The target is the tryptophan synthase alpha chain from Phycisphaerae.

Target sequence: MPAATAGSTTQRLSIARAFEAVRAGPHAGLGGGLGLVPFVPAGFPSLETTAELLPRLETVGATLIEVGFPFSDPVADGPVIQEAFTYALSRGVKVADVFAVVKSVRDRVSIPIVGMLSYSIVFRIGVEAFVARAKESGFDGLIIPDLPPPEAQKICKIIHAGGLDTSLLVAPTTAEHRRSEIARLSTGFVYYLSVSGITGERDQLPADLAASVRSLKALTDKPVCVGFGISKPSHVAMLRGVADGAIIGSAIVRRMQKHVTESPKAIADAVCAYLSELRV

Starting minibinder: RFSRRDRELLEYLFEFLGINFFWFFFNNGDDDDDDFEEGFKRFKRRFKRYLKRNPQFRPFLDFLKRHGYDLDDFLDDLFDEFEEERRRN

In silico complex, binder last:
């Protein structure tokens, strides 16, 4: 009797399944695992760098990858990410190039890929057209940080109908009754924002972070991921048993900037070495 | 006072501003906390430009104008609210 056919192709993970694997991993008995969610600005410093880096991130334990679409007027992006986007745009990177580079490597990546982009891009292109291209290119979900609240239900419905997840943002100032709606619309994960500098110490968790995340977890069965200026292994260790995932943005981009004139492989080596240090 | 629709718009605007404000600080990385006030001035300047350049946000600007709010004064009042929240955390 031949054995059932073992999967010979890489099976793509949904966002839900990627976080299920984290919960069942080596830290399950220590209050649950913590997913790592790196952010990559597409086309910085080149599209070839993006193509090299995306498959490499899975090999160092990323749970899912956020791919940022360059945008010329990012109102809320900090100077590090803004400079990376400006650099990519000055080299002619377009939205179509981001779709193309992700598509070109998608078969070598089994973890989810989520696009992070300004609502202005979605508005200009049209949400249905953008979602169709994102789905076809291999994206699993979208994060639109500047999505206006009055538009959220309508836009999320269109994204979901196109077969993608949404991940909406919660800030400390977000009203309690609004958190329930945001959690309901977040079919991928809930993105909780905090800032490392608010407490006056860069190496400490913001006050009430654990309580805020616990409260959000009571509103949804989806993962709750924390963005808090994470840059060090101690930050990751503090979040274990608190959040389902840690989102790492500017620290990655800073490593890429330090090696900006080097080869795509050298840049990917630097980023992966850094991420290997964060895995506790 | 404000109609139900106008109160809903104010709540959404406050939520939107709060999310974008904390998104700004999340993405700043290692910025020094003693520059908080200067960081907010930069955020306010960039956010005003963003709202004016992007027609999808015109209803918020029209709402403020209809009710006699100056955008600069409105944002300054919200700074005090966000700073109070920062101090509580």
């Amino acid at each position: 009797m031949p054995a059932a056919t073992a999967g010979s192709t890489t099976q793509r993970l949904s966002i839900a399944r990627a976080f299920e694997a984290v919960r069942a991993g080596p830290h399950a008995g220590l209050g649950g695992g913590l997913g790592l969610v790196p952010f990559v600005p597409a086309g910085f410093p080149s599209l070839e760098t993006t193509a090299e880096l995306l498959p490499r991130l899975e090999t160092v334990g990323a749970t899912l990858i956020e791919v940022g679409f360059p945008f010329s007027d990012p109102v809320a992006d900090g100077p590090v990410i803004q400079e990376a986007f400006t650099y990519a745009l000055s080299r002619g990177v377009k939205v179509a190039d981001v779709f193309a580079v992700v598509k070109s490597v998608r078969d070598r990546v089994s973890i989810p890929i989520v696009g992070m982009l300004s609502y202005s891009i979605v508005f200009r292109i049209g949400v249905e057209a953008f979602v169709a291209r994102a789905k076809e290119s291999g994206f699993d979900g979208l994060i639109i940080p500047d999505l206006p609240p009055p538009e959220a239900q309508k836009i999320c419905k269109i994204i979901h109908a196109g077969g993608l997840d949404t991940s909406l943002l919660v800030a400390p100032t977000t009203a309690e009754h609004r958190r329930s709606e945001i959690a309901r619309l977040s079919t991928g994960f809930v993105y909780y924002l905090s800032v490392s500098g608010i407490t006056g110490e860069r190496d400490q968790l913001p006050a009430d972070l654990a309580a805020s995340v616990r409260s959000l977890k009571a509103l949804t069965d989806k993962p709750v991921c924390v963005g808090f200026g994470i840059s060090k292994p101690s930050h990751v260790a503090m979040l274990r048993g608190v959040a389902d995932g840690a989102i790492i943005g500017s620290a990655i981009v800073r490593r890429m900037q330090k090696h900006v004139t080097e080869s795509p492989k050298a840049i990917a080596d630097a980023v992966c070495a850094y991420l290997s240090e964060l895995r506790v | 006072r404000f109609s139900r629709r106008d109160r809903e718009l104010l709540e959404y605007l406050f939520e939107f501003l709060g999310i974008n404000f904390f998104w700004f600080f999340f993405n700043n990385g290692d910025d020094d906390d003693d520059d908080f006030e200067e960081g907010f001035k930069r955020f306010k300047r960039r956010f005003k430009r963003y709202l004016k350049r992007n027609p999808q946000f015109r209803p918020f600007l029209d709402f403020l104008k209809r009710h006699g709010y100056d955008l600069d004064d409105f944002l300054d009042d919200l700074f005090d609210e966000f700073e109070e929240e920062r101090r509580r955390n």

All structures and binding changes here are computed predictions, unconfirmed by measurement.

## Candidate 1

Problem: What do I19V and N27D do in the binder's first helix?

Solution: The predicted effect is negative, so the starting sequence remains the working design. Val19 keeps isoleucine's contact with target Leu169. Position 27 leaves target Ile81 and hydrogen-bonds to Ser250 and the Gly78 backbone. Lost packing against target Leu193 and Ile198 may outweigh those bonds.

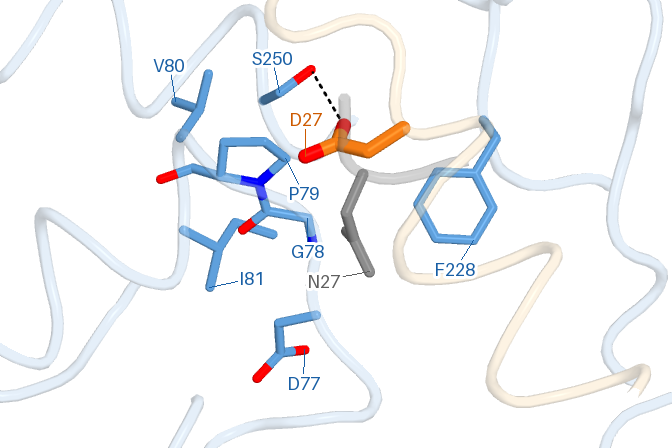
N27D, old side chain gray and new orange, with target residues including Gly78, Ile81 and Ser250 in blue. Dashes in these pictures mark polar contacts in a single prediction; a bond that most other predictions lack is treated as absent in the text.

## Candidate 2

Problem: How do F16M and N20E fare in the same helix?

Solution: Their predicted effect is strongly negative. Met16 keeps phenylalanine's target partners, Asp146, Pro148 and Pro149, while Glu20 firms up a marginal contact with target Ala76. Possibly a flat ring suits the prolines better, or the added charge sits poorly near Asp146.

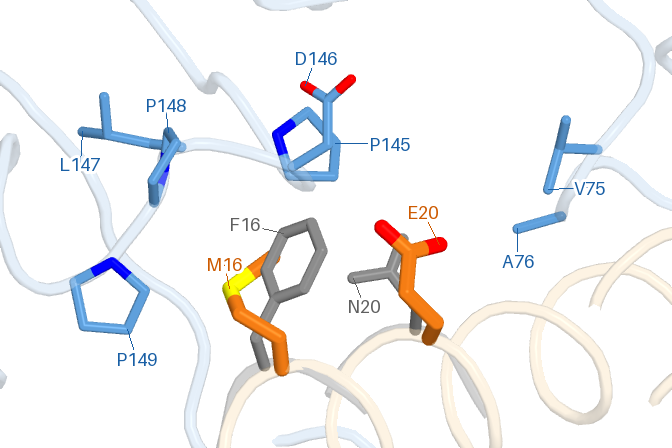
F16M and N20E with target Ala76, Asp146, Pro148 and Pro149.

## Candidate 3

Problem: What if Y12D in helix 1 and F82E in helix 4 replace rings with acids?

Solution: The prediction is strongly negative, with no reliable binding pose. Tyr12 normally rests against target Pro149, Pro150 and Arg178, and Phe82 against Thr173. Acids probably cannot replace that broad packing, though either mutation could be responsible.

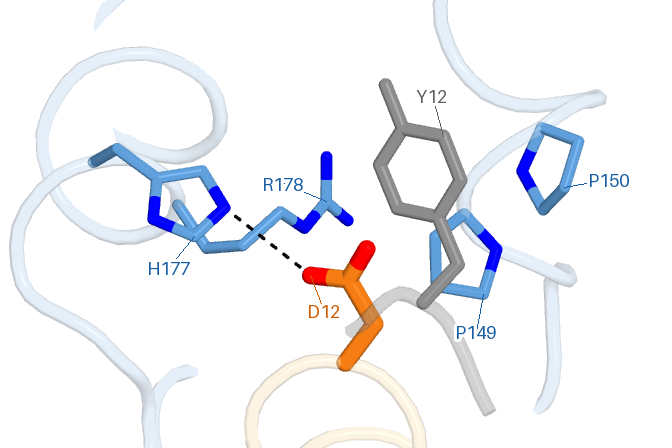
Y12D with target Pro149, Pro150 and Arg178.

## Candidate 4

Problem: How does helix 1 respond to E11K and I19M?

Solution: The predicted effect is sharply negative, and the binder's placement becomes uncertain. Glu11 only grazes target His177, whereas Ile19 meets target Leu169. The charge reversal or methionine's longer reach could matter, but the contacts cannot say which.

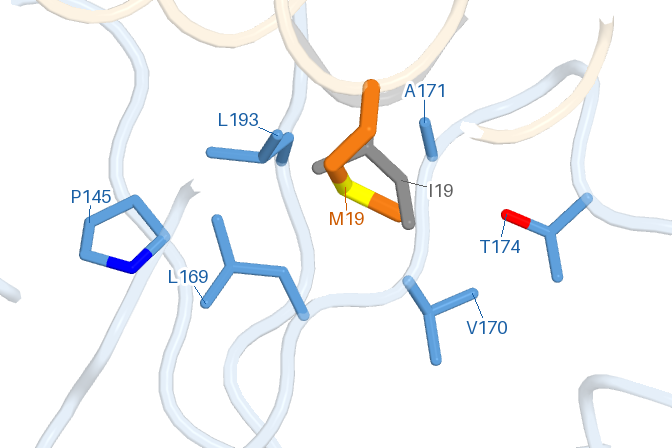
I19M with target Pro145, Leu169 and Leu193.

## Candidate 5

Problem: What follows from E15Q and F26Y, both in helix 1?

Solution: A large negative effect is predicted, without a dependable pose. Gln15 lacks the charge behind Glu15's salt bridge to target Arg178. Tyr26 adds a hydroxyl to a ring lodged among target Tyr191, Leu193, Gly227 and Phe228, where it may not fit.

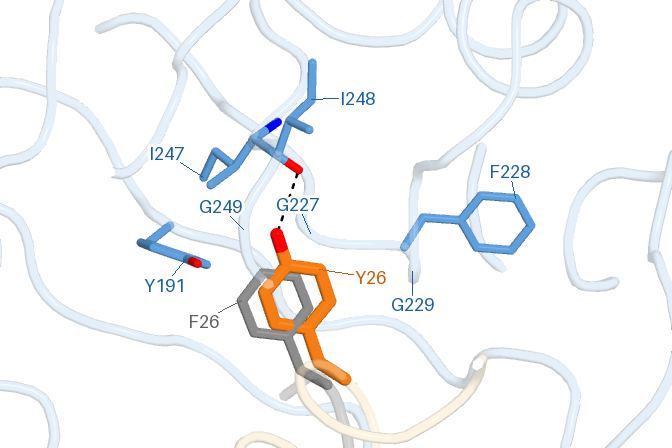
F26Y with target Tyr191, Gly227 and Phe228.

## Candidate 6

Problem: What about smaller replacements there, E15A and F26L?

Solution: Again the predicted effect is strongly negative and the pose unresolved. Alanine cannot pair with target Arg178, and leucine removes the ring beside target Tyr191. Losing the acid is common to both candidates, making it a plausible but unproven cause.

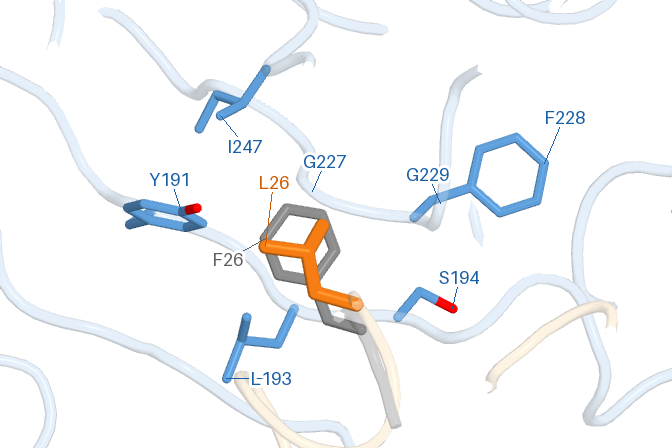
F26L, overlaid on the working design's pose, with target Tyr191, Leu193 and Phe228.

## Candidate 7

Problem: What happens with D30I in a binder loop and F82S in helix 4?

Solution: The prediction is negative. Asp30 only skims target Arg202 and Arg254, and isoleucine finds no lasting partner. Ser82 gives up phenylalanine's contact with target Thr173, which binder Glu85 also loses. Reduced packing or weaker attraction to the arginines could contribute.

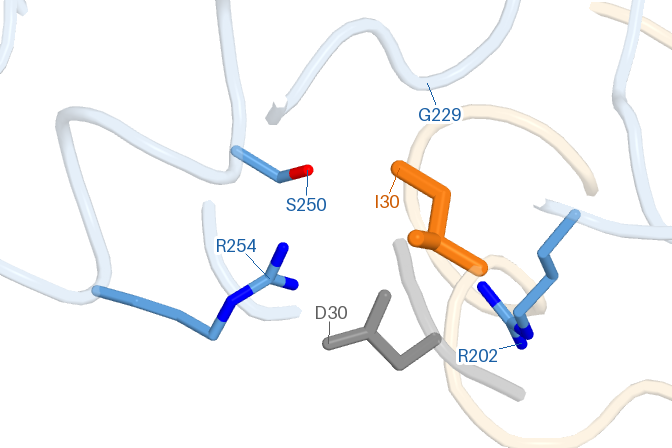
D30I with target Arg202 and Arg254.

## Candidate 8

Problem: How does I19D in helix 1 combine with the loop mutation D32L?

Solution: The predicted effect is heavily negative, leaving no trustworthy pose. Asp32 has no regular target contact to lose. Suspicion therefore falls on Asp19, which would put a charge against the target's hydrophobic Leu169.

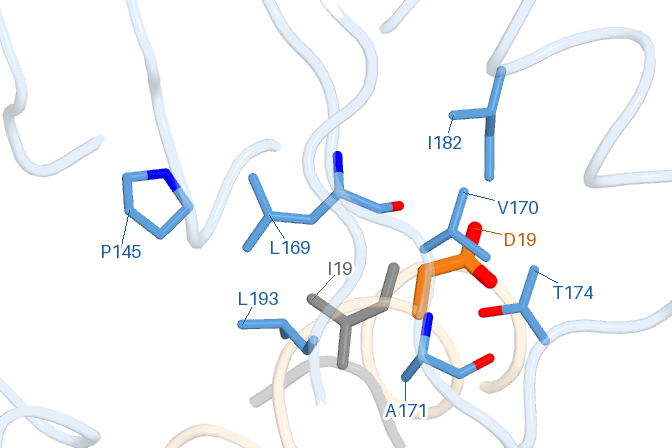
I19D, overlaid on the working design's pose, with target Leu169 and Leu193.

## Candidate 9

Problem: What do E15D and G18A bring to helix 1?

Solution: Their predicted effect is negative. Asp15 keeps the salt bridge to target Arg178 but trades packing against Pro149 and Arg178 for Thr174. Ala18, like glycine, merely brushes target Ala171 and Thr173. Glutamate's length may matter alongside its charge.

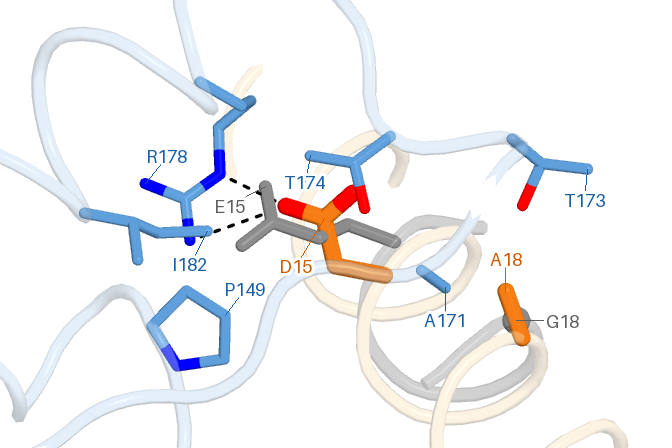
E15D and G18A with target Pro149, Thr173, Thr174 and Arg178.

## Candidate 10

Problem: What if I19V is paired with F26K in helix 1?

Solution: The predicted effect is positive, and both mutations enter the working design. Val19 still touches target Leu169. Lys26 retains phenylalanine's packing against target Tyr191, Leu193 and Gly227, adding a hydrogen bond to Tyr191 and a backbone-to-backbone bond with Gly229.

Lysine's slender hydrocarbon stem and polar tip may suit this partly polar pocket, although its contribution is not isolated from valine's.

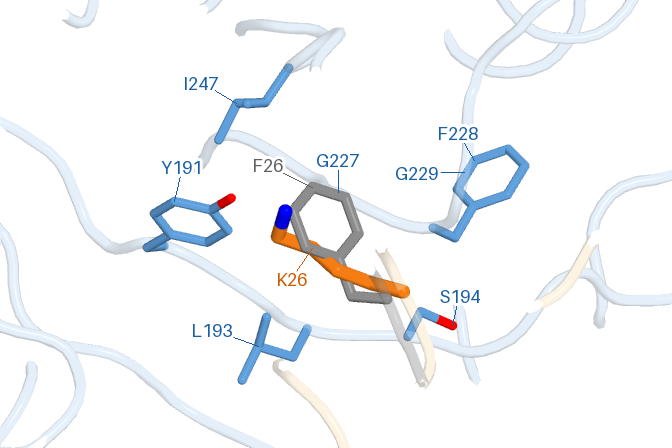
F26K with target Tyr191, Leu193, Gly227 and Gly229.

## Candidate 11

Problem: How do E15A and K26R affect the new working design?

Solution: The prediction is strongly negative, and the binder shifts. Ala15 keeps target Pro149 but loses the Arg178 salt bridge. Arg26 still bonds to target Tyr191 and gains a salt bridge with Glu66, but leaves Leu193, Gly227 and Gly229. The new charge pair apparently cannot make up for the losses.

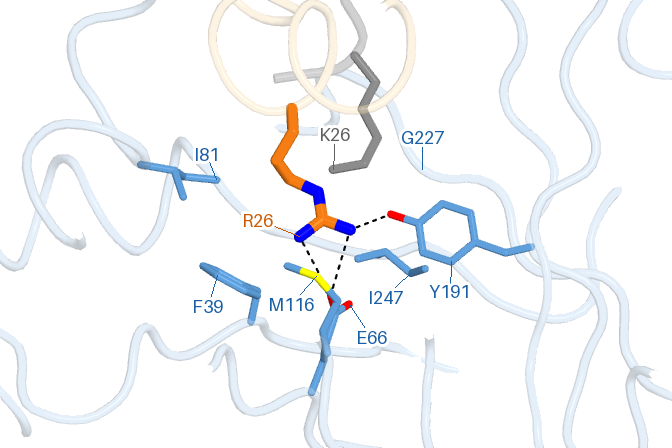
K26R with target Glu66, Ile81 and Tyr191.

## Candidate 12

Problem: What comes of W23A in helix 1 and R86K in helix 4?

Solution: A strongly negative effect is predicted. Trp23 hydrogen-bonds to target Asp77 and nestles among Met116, Pro145, Leu169, Tyr191 and Leu193; alanine retains only Leu193. Lys86 loosens arginine's contact with target Val195. The vacated tryptophan pocket seems the likelier cause.

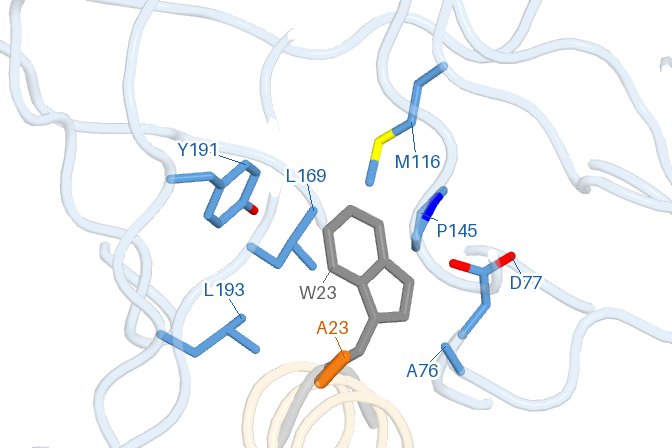
W23A with target Asp77, Met116, Leu169 and Leu193.

## Candidate 13

Problem: How does N27D in helix 1 fare alongside E85W in helix 4?

Solution: This pair has a positive predicted effect and joins the working design. Position 27 exchanges contact with target Asp77 for a hydrogen bond to Ser250. Where Glu85 has no consistent partner, Trp85 covers target Pro172, Val195 and Pro206, a nonpolar patch that plausibly suits a large ring. Binder Asp30 also gains a salt bridge to target Arg254.

N27D also appears in the negative first candidate, so the gain may come from tryptophan or from the changed surroundings.

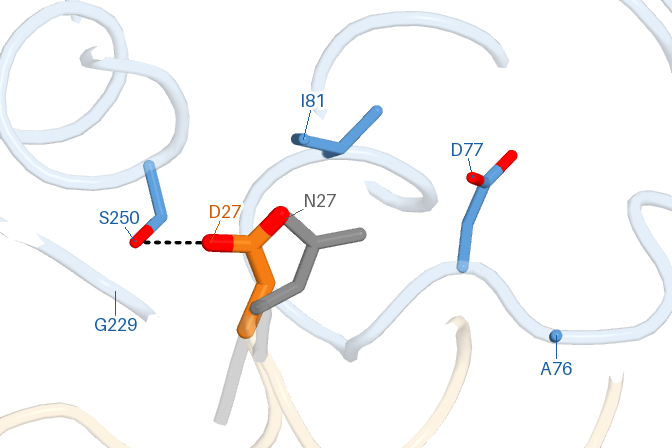
N27D with target Asp77, Ile81 and Ser250.

## Candidate 14

Problem: What does W23A do now, together with F36Y in helix 2?

Solution: The predicted effect is negative. Ala23 touches target Ala76 and Leu193 but loses the rest of the pocket and the Asp77 hydrogen bond. Tyr36 drops phenylalanine's contact with target Val195. This repeat with a different partner strengthens the case for Trp23.

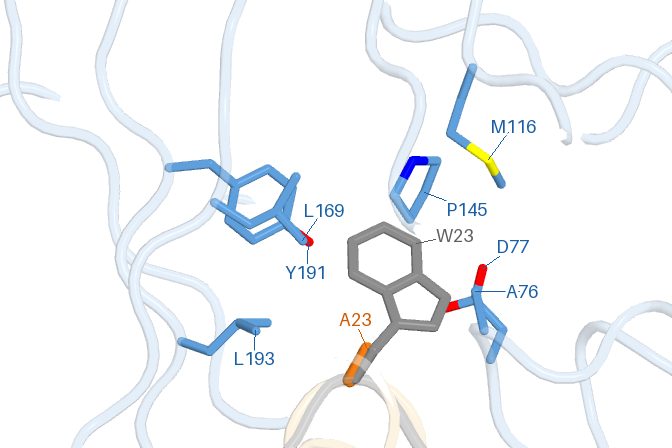
W23A with target Ala76, Asp77, Tyr191 and Leu193.

## Candidate 15

Problem: What results from Q56E in helix 3 and R86K in helix 4?

Solution: The predicted effect is strongly negative, and the pose moves. Glu56 loses glutamine's packing against target Tyr119 and Phe123 and its hydrogen bond to Ser120. Position 86 switches from target Ile198 to Val195, while binder Tyr12 loses its packing. Glutamine's neutral amide may help anchor the pose, but R86K accompanies both this setback and candidate 12, so it could share the blame.

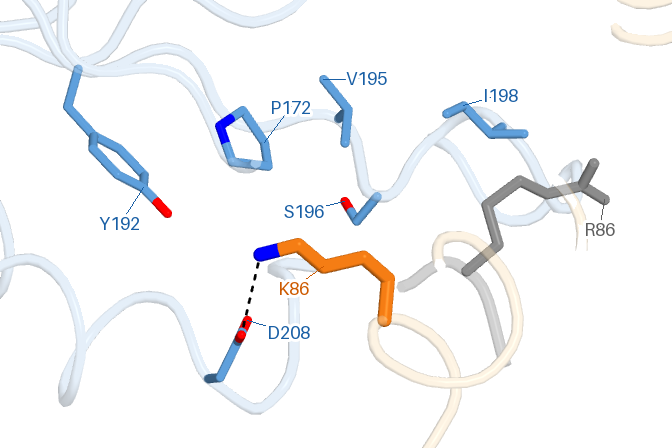
R86K with target Val195 and Ile198.

## The final design

The best design is candidate 13, carrying I19V, F26K, N27D and E85W. Relative to the start, their combined predicted effect is strongly positive.

Final sequence: RFSRRDRELLEYLFEFLGVNFFWFFKDNGDDDDDDFEEGFKRFKRRFKRYLKRNPQFRPFLDFLKRHGYDLDDFLDDLFDEFEEWRRRN

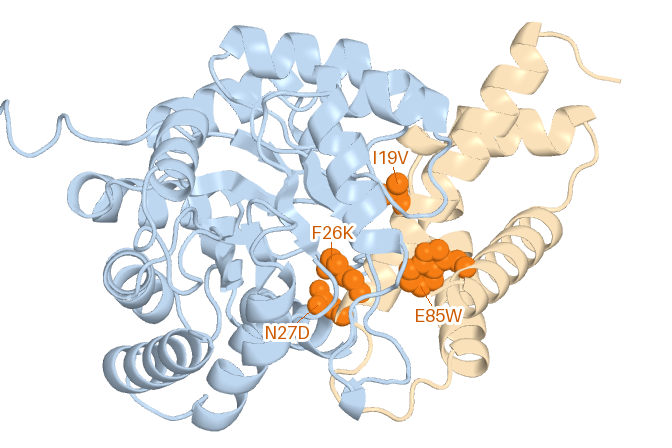
The final complex, with the target pale blue, the binder pale orange and the mutated side chains as orange spheres.

## What this target wants

Because the mutations come in pairs, preferences at single positions are inferences.

The predictions favor an interface built around binder helix 1. It offers a large, hydrogen-bonding aromatic at 23 for the pocket beside target Asp77, a glutamate at 15 for target Arg178, and a branched hydrophobic residue at 19 for target Leu169. Lysine appears to suit position 26. Aromatic rings at 12 and 16 cover the region around target Pro149, while the untested Phe22 lies against target Pro172 and Val195.

Around that core, the best model places aspartates at 27 and 30 by target Ser250 and Arg254, glutamine at 56 by target Ser120, and tryptophan at 85 on the patch around target Pro206. Binder Arg46, Tyr50 and Arg53 add polar contacts from helix 2, also untested.

The predictions argue against shrinking Trp23, shortening or neutralizing Glu15, putting acids at 12, 19 or 56, and removing the rings at 16 or 82. Even conservative swaps, such as exchanging lysine and arginine at 26 or 86, deserve caution.